A leucine flanked by an aspartate and a glutamate marks one loop of the target, a transmembrane protein from Rhizobium, setting a hydrophobic side chain between two negative charges. Nanobody variants were ranked against this protein, each edit being made on the best design so far, called the parent. Every structure and every effect on binding was computed, and none was measured.

Target sequence: MRNILSSVGAAALLLSAVNSYAADLPAGAKKVTMEEFKAFADGKHVKVEILDLEKPLTADLVWSWKKGTITGKADVGGKMIDVKTKLTFRGDKACSNGKGEKPNCHFIYIDGDKFYEVRDDMKVHAISTVG

Starting nanobody: QVQLVESGGGLVQAGGSLRLSCAASGFTVSDYSMAWYRQAPGKQRELVAAIFPGGLQAYADFVKGRFTISRGNAKNTVYLQMNSLSVEDTAVYYCATISNVDNVDEPDYWGQGTQVTVSS

The predicted pose of the binder on its target:
């Protein structure tokens, strides 16, 4: 039997994986330069929600311009797992990647004590609360 | 039709290295959360490493620093580079997809596995 999940799931998974989990950018958020972003977030502890998953992945991270890294702990199924990614920049985008991966790059928007990693389609990849 | 085919396992001496590959068809690996699990005889299957949208990589405590999960987009393939292997790493290794991070013990799809045997 072809799994009913495989037939319907393949089409539904493709639609879900592409766009269905990403959040909309709040109307009051303002796009910032990488210099402004550094002033806002460098060296500070943030709580992040990564939103382009069926259920958001949460983590406690530190963005370090000096070290060129984003490090911390992510909550994966109730287990706190170590995270380390390389922090780089391309134009007005902040980029991150794990070892052996190509950079994933996002525009940065700020609203209050939060910054938003925003995809090219203007959907929100992640929300971080500085604090 | 989703298919995951693991390869690259085999017999290796302790201290050695192996690179596992997982060829995916029916979907694009960079659009999904991908993971490696392992199951040793008489034990429950356990998460080894995961890679999530945006490139976040997570590793179980027992493999931190020795293994690296990555993707080859041109080949639609997920890799596990395993270094400094020990006899405790002997297991069948499985590639899988995860849609719900709260339920990492129940992946959506997984392959038939590839045997890794580490001799002392």
């Amino acid at each position: 039997m072809r799994n009913i999940l495989s037939s319907v799931g393949a089409a539904a998974l493709l639609l879900s994986a592409v766009n269905s989990y990403a959040a909309d950018l709040p109307a009051g958020a303002k796009k910032v330069t990488m210099e402004e972003f550094k002033a806002f977030a460098d060296g500070k502890h943030v709580k992040v929600e990564i939103l382009d998953l069926e259920k958001p992945l949460t983590a406690d991270l530190v963005w370090s311009w000096k070290k060129g890294t984003i490090t911390g702990k992510a909550d994966v199924g109730g287990k706190m797992i170590d995270v380390k990614t390389k922090l780089t920049f391309r134009g007005d985008k902040a980029c991150s990647n794990g070892k052996g991966e190509k950079p994933n790059c996002h525009f940065i928007y700020i609203d209050g004590d939060k910054f938003y990693e925003v995809r090219d389609d203007m959907k929100v990849h992640a929300i971080s609360t500085v604090g | 039709q989703v298919q995951l085919v693991e390869s690259g396992g085999g017999l290796v001496q302790a201290g050695g290295s192996l690179r596992l590959s997982c060829a995916a068809s029916g979907f694009t690996v960079s659009d999904y959360s991908m993971a490696w699990y392992r199951q040793a005889p008489g034990k429950q299957r356990e998460l080894v490493a995961a890679i999530f949208p945006g490139g976040l990589q997570a590793y179980a405590d027992f493999v931190k620093g020795r293994f690296t999960i990555s993707r080859g987009n041109a080949k639609n393939t997920v890799y596990l580079q395993m270094n400094s292997l020990s006899v405790e790493d002997t297991a069948v290794y499985y590639c899988a997809t995860i849609s719900n991070v709260d339920n990492v013990d129940e992946p959506d799809y997984w392959g038939q596995g590839t045997q890794v045997t580490v001799s002392s």

Residues are numbered sequentially along each chain, without an antibody numbering scheme.

## Trial 1: F52E

F52E replaced an aromatic ring in the binder's CDR2 with a carboxylate. The starting design could not be placed reliably on the target, so F52 had no known partners. Following the edit, the target was predicted to be bound worse than by the parent. The variant's placement was also uncertain, leaving the loss unexplained.

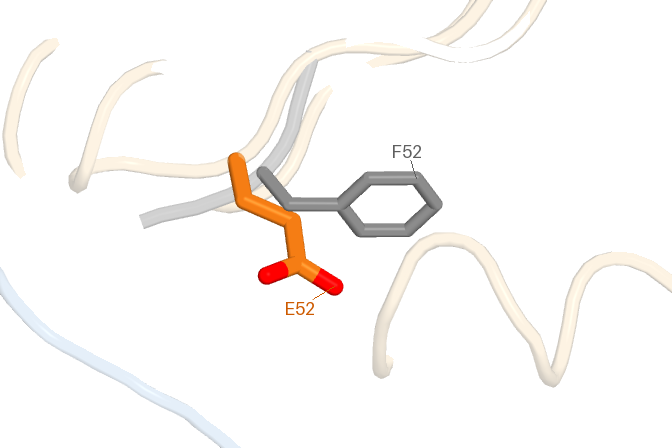
F52E, with the old binder laid onto the new pose, the old side chain gray and the new one orange; target residues, blue in other close-ups, are too distant to be drawn. These views use one predicted model apiece and draw its polar contacts as dashes; the discussion ignores those that don't recur across predictions.

## Trial 2: Y109M

Y109M exchanged a CDR3 tyrosine, whose contacts were unknown, for a flexible methionine. Compared with the parent, it was predicted to preserve affinity. No dependable binding geometry emerged, and the tyrosine was kept.

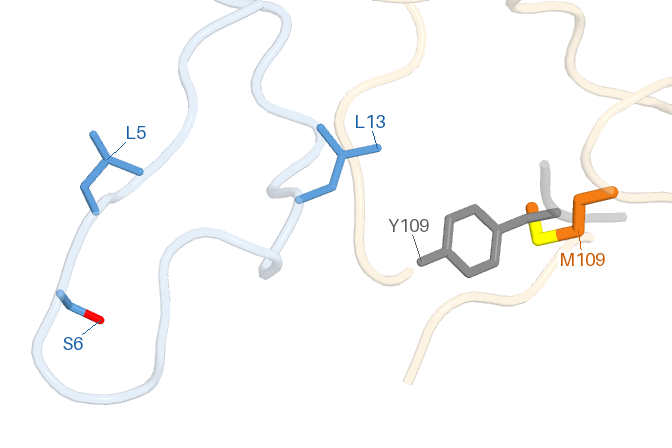
Y109M with target residues L5, S6 and L13.

## Trial 3: S99H

S99H put an imidazole ring in place of a small CDR3 hydroxyl that had no assignable partner. Predicted affinity worsened. The complex remained too ill-defined to show why.

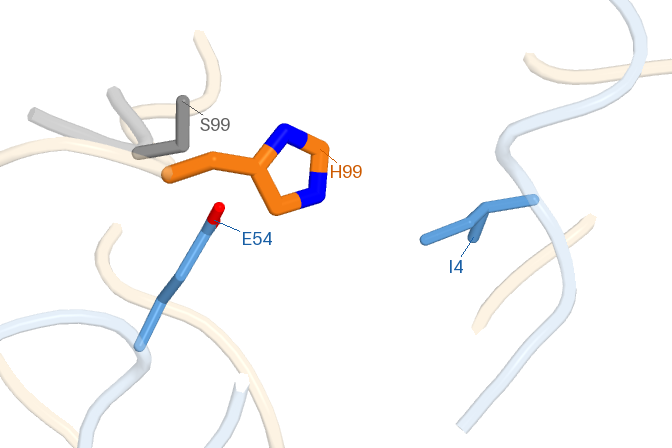
S99H with target residues I4 and E54.

## Trial 4: P53I

P53I swapped a CDR2 proline, also without established contacts, for a branched isoleucine. After this edit, the target was expected to be bound less well than by the parent. No reliable contacts appeared, although losing proline's backbone restraint may have loosened the loop.

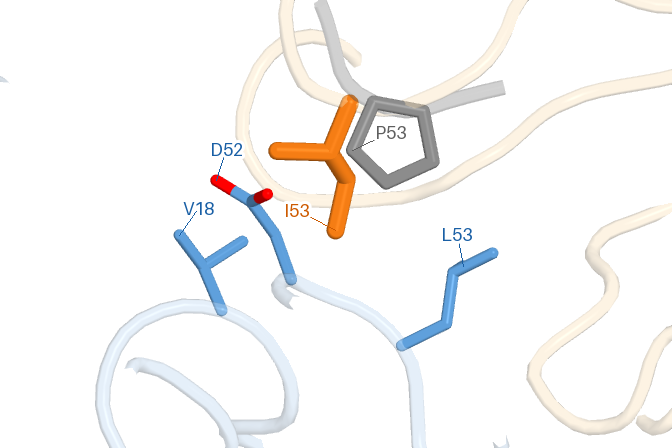
P53I with target residues V18, D52 and L53.

## Trial 5: D102Y

D102Y replaced a CDR3 aspartate of uncertain surroundings with a large, neutral tyrosine. Relative to the parent, it was predicted to reduce affinity. The negative charge may have mattered, but the variant's orientation was too doubtful to confirm this.

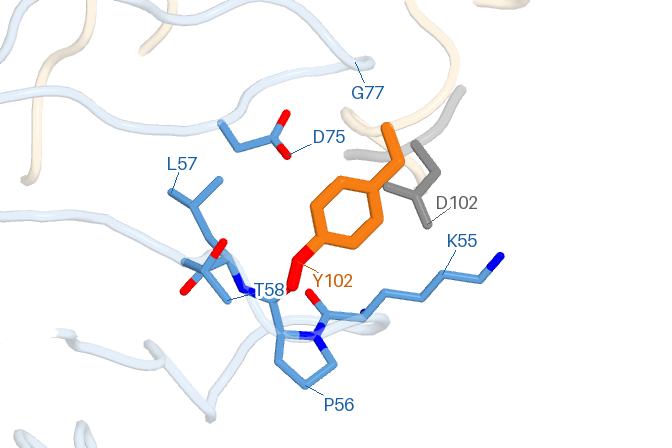
D102Y with target residues K55, P56, L57, T58, D75 and G77.

## Trial 6: S33M

S33M lengthened a polar CDR1 serine, with no known contacts, into a hydrophobic methionine. Computed affinity improved, and the edit was carried forward. The nanobody now took a credible position, with M33 resting against the target's L53. Covering this loop leucine, which serine is poorly equipped to do, probably helped to anchor the binder.

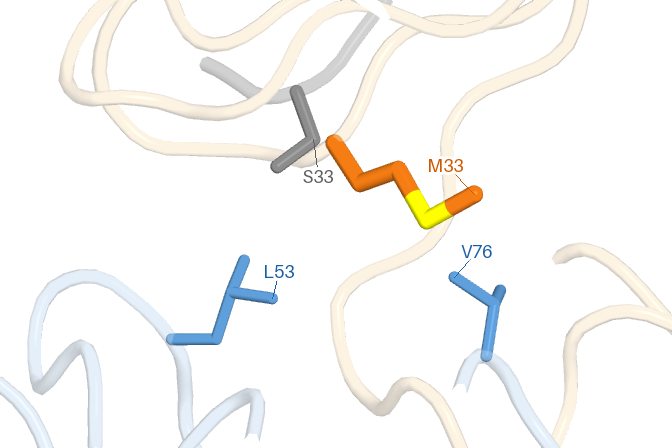
S33M with target residues L53 and V76.

## Trial 7: I51L

I51L moved the branch point of a CDR2 side chain that lay against the target's E101. Following the edit, the target was predicted to be bound better, and this variant became the parent.

L51 still touched E101, but its neighbors rearranged. The backbones of binder G54 and G55 gained hydrogen bonds to target S96 and T85, respectively, and binder L56 met T85. G54 gave up its bond to target N104, and binder F52 left target L53. The benefit was therefore probably indirect, arising from how CDR2 settled against the target's strands.

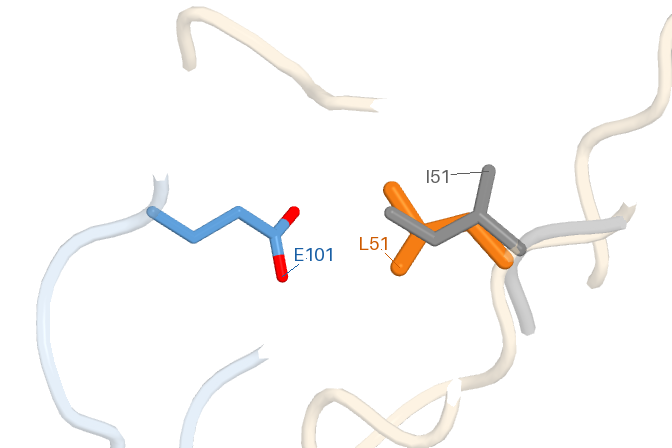
I51L with target residue E101.

## Trial 8: N100R

N100R introduced a long, positive side chain where a CDR3 asparagine had leaned on the target's E54. Predicted affinity fell sharply, and the binder no longer had a trustworthy placement. Arginine might have paired with E54, but the next target residue is K55, so charge repulsion or sheer bulk may have prevailed.

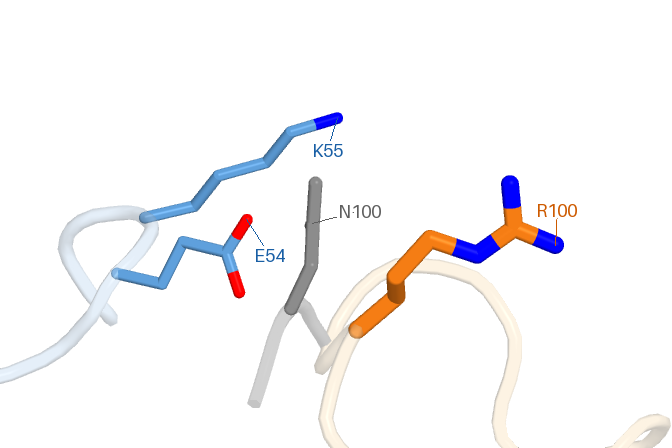
N100R with target residues E54 and K55.

## Trial 9: S99T

S99T added a methyl group to a CDR3 serine that, in this parent, hydrogen-bonded to the target's E54 through both backbone and side chain. Modelled affinity worsened. T99 touched E54 without either bond, and binder V101 lost contact with target L57. Together with the histidine result, this suggested that anything larger than serine disturbed the close approach of the two loops.

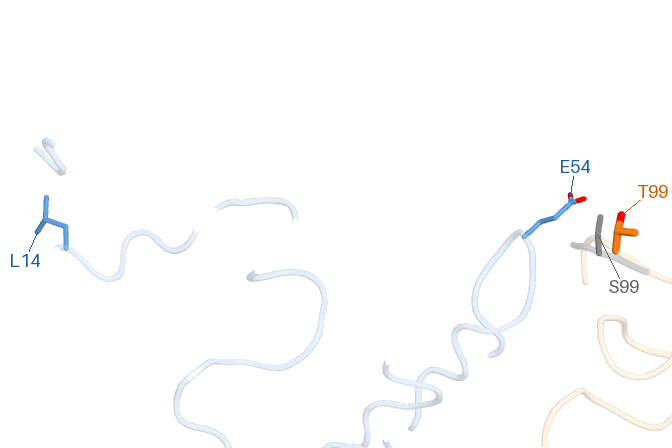
S99T with target residues L14 and E54.

## Trial 10: P53L

P53L replaced the CDR2 proline, now seated against the target's D52 and L53, with leucine. With this edit, the target was predicted to be bound far worse than by the parent, and the docking became unreliable. Since isoleucine had also lost ground, the position seemed to need proline's compact, rigid ring more than additional hydrophobic surface.

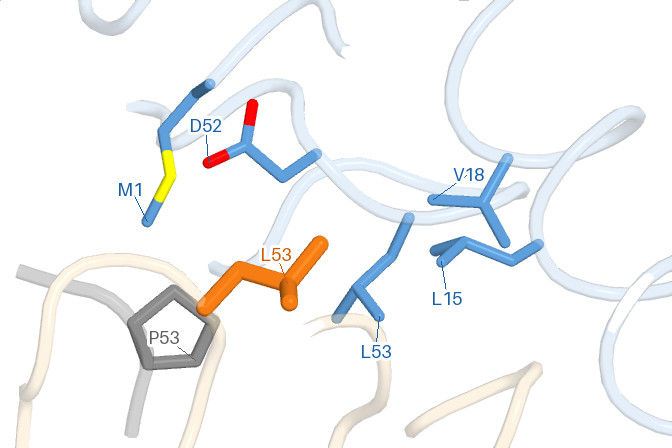
P53L with target residues M1, L15, V18, D52 and L53.

## Trial 11: G55Q

G55Q added a side chain to a CDR2 glycine whose backbone hydrogen-bonded to the target's T85 and to the backbone of its G98. Compared with the parent, it was predicted to reduce affinity greatly. No new contacts could be assigned with confidence. Glycine permits tight turns and close backbone approaches, either of which glutamine could have obstructed.

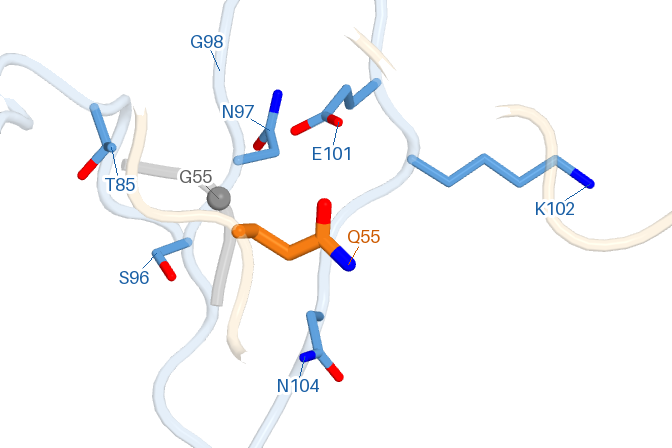
G55Q with target residues T85, S96, N97, G98, E101, K102 and N104.

## Trial 12: D102K

D102K reversed the charge of a CDR3 aspartate that lay against the target's K55 and formed a salt bridge with it. Computed affinity worsened severely, and the complex lost its defined arrangement. The likely cause was that an attractive ion pair had become two mutually repelling lysines.

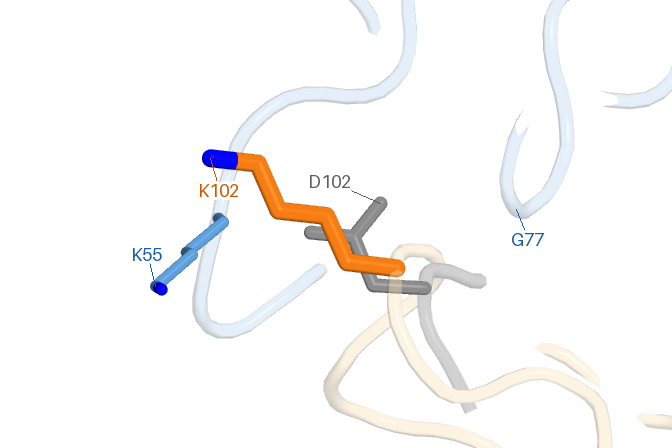
D102K with target residues K55 and G77.

## Trial 13: V101P

V101P placed proline in CDR3, where valine had touched the target's L57 and V76 and shared a backbone hydrogen bond with its G77. Following the edit, the target was expected to be bound worse than by the parent.

P101 kept L57 and the G77 bond but traded V76 for target L53. CDR2 changed too: binder G55 and L56 lost their contacts with target T85, and binder Q57 lost its backbone pairing with target K84, although binder G54 regained its bond to target N104. Proline may have shifted the nanobody toward the target's loop at the expense of its strand.

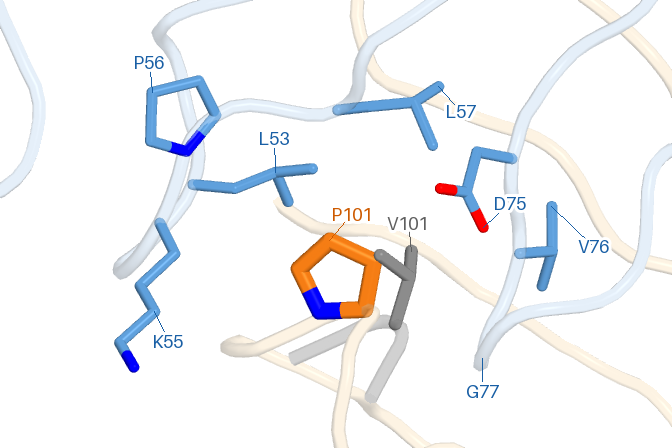
V101P with target residues L53, K55, P56, L57, D75, V76 and G77.

## Trial 14: D102G

D102G removed the CDR3 side chain that paired with the target's K55. Against the parent, it was predicted to cause a large drop in affinity, with no convincing binding mode left. Glycine brings neither bulk nor repulsion, though it can loosen a loop. Loss of the carboxylate was thus the simplest explanation common to tyrosine, lysine and glycine.

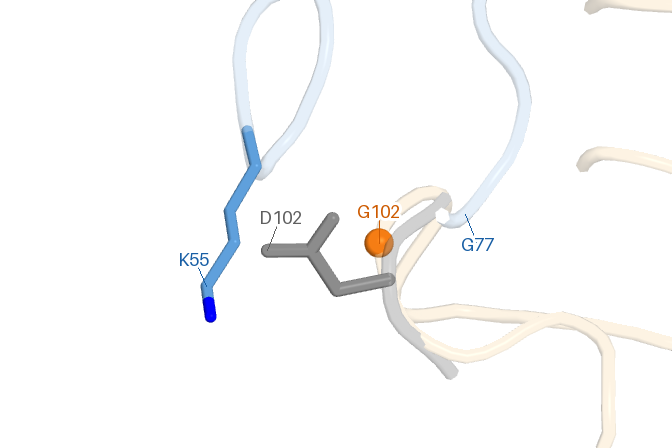
D102G with target residues K55 and G77.

## Trial 15: Q57R

Q57R put arginine in place of a CDR2 glutamine that paired backbone to backbone with the target's K84, touched its G98 and K99, and hydrogen-bonded to the K99 backbone. Predicted affinity improved greatly, and the edit was kept.

R57 retained the K84 pairing, made a backbone hydrogen bond to target T85, lay along N97 and formed a salt bridge with E101. Binder L47, L56 and A58 gained contacts with target I81, I70 and V83, respectively. In exchange, binder L51 left E101, L56 left V83, and G55 lost its bond to T85. Arginine's reach and charge probably secured the glutamate while seating CDR2 more fully on the hydrophobic strand residues.

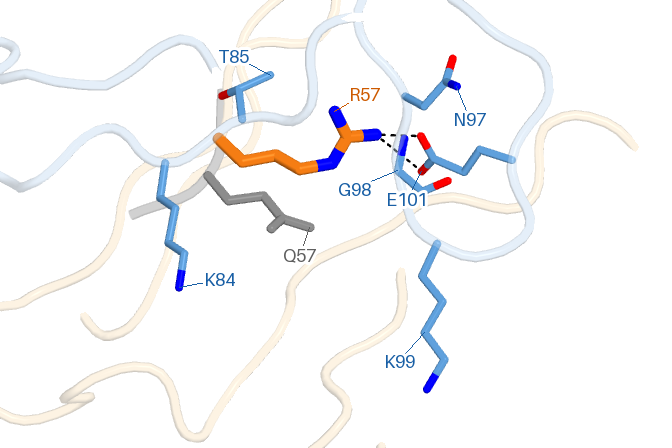
Q57R with target residues K84, T85, N97, G98, K99 and E101.

## The resulting design

The best design was S33M/I51L/Q57R. It ranked far above the start in predicted binding, and its interface was modelled with moderate confidence.

Final sequence: QVQLVESGGGLVQAGGSLRLSCAASGFTVSDYMMAWYRQAPGKQRELVAALFPGGLRAYADFVKGRFTISRGNAKNTVYLQMNSLSVEDTAVYYCATISNVDNVDEPDYWGQGTQVTVSS

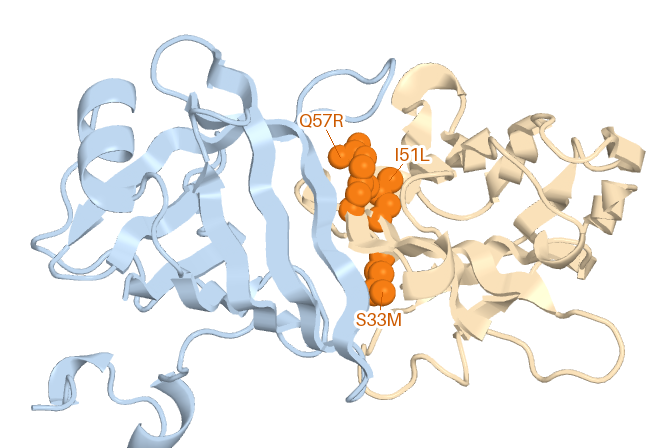
The whole final complex, with the target pale blue, the binder pale orange and the side chains of S33M/I51L/Q57R as orange spheres.

Along the target's strands, the predictions favored a CDR2 that paired its backbone, through R57 and Y59, with target K84 and D82, while a long, positive side chain at 57 reached target E101. Hydrophobic contacts surrounded this pairing: binder F52 covered target L57, A74 and V76, binder L56 met I50 and I70, and binder A58 met I81 and V83. Methionine at binder position 33 and leucine at 51 were also favored, although neither retained a direct contact in the final complex, so their role there may have been to shape the loops.

Along the target's loop from D52 to K55, the predictions favored a close fit of compact binder residues: proline at 53, serine at 99 and asparagine at 100 against E54, and aspartate at 102 opposite K55. Valine at 101 added contact with target V76. They disfavored a negative charge at binder position 52, larger aliphatic residues at 53, glutamine for the glycine at 55, added bulk at 99, arginine at 100, proline at 101 and every tested removal of the charge at 102.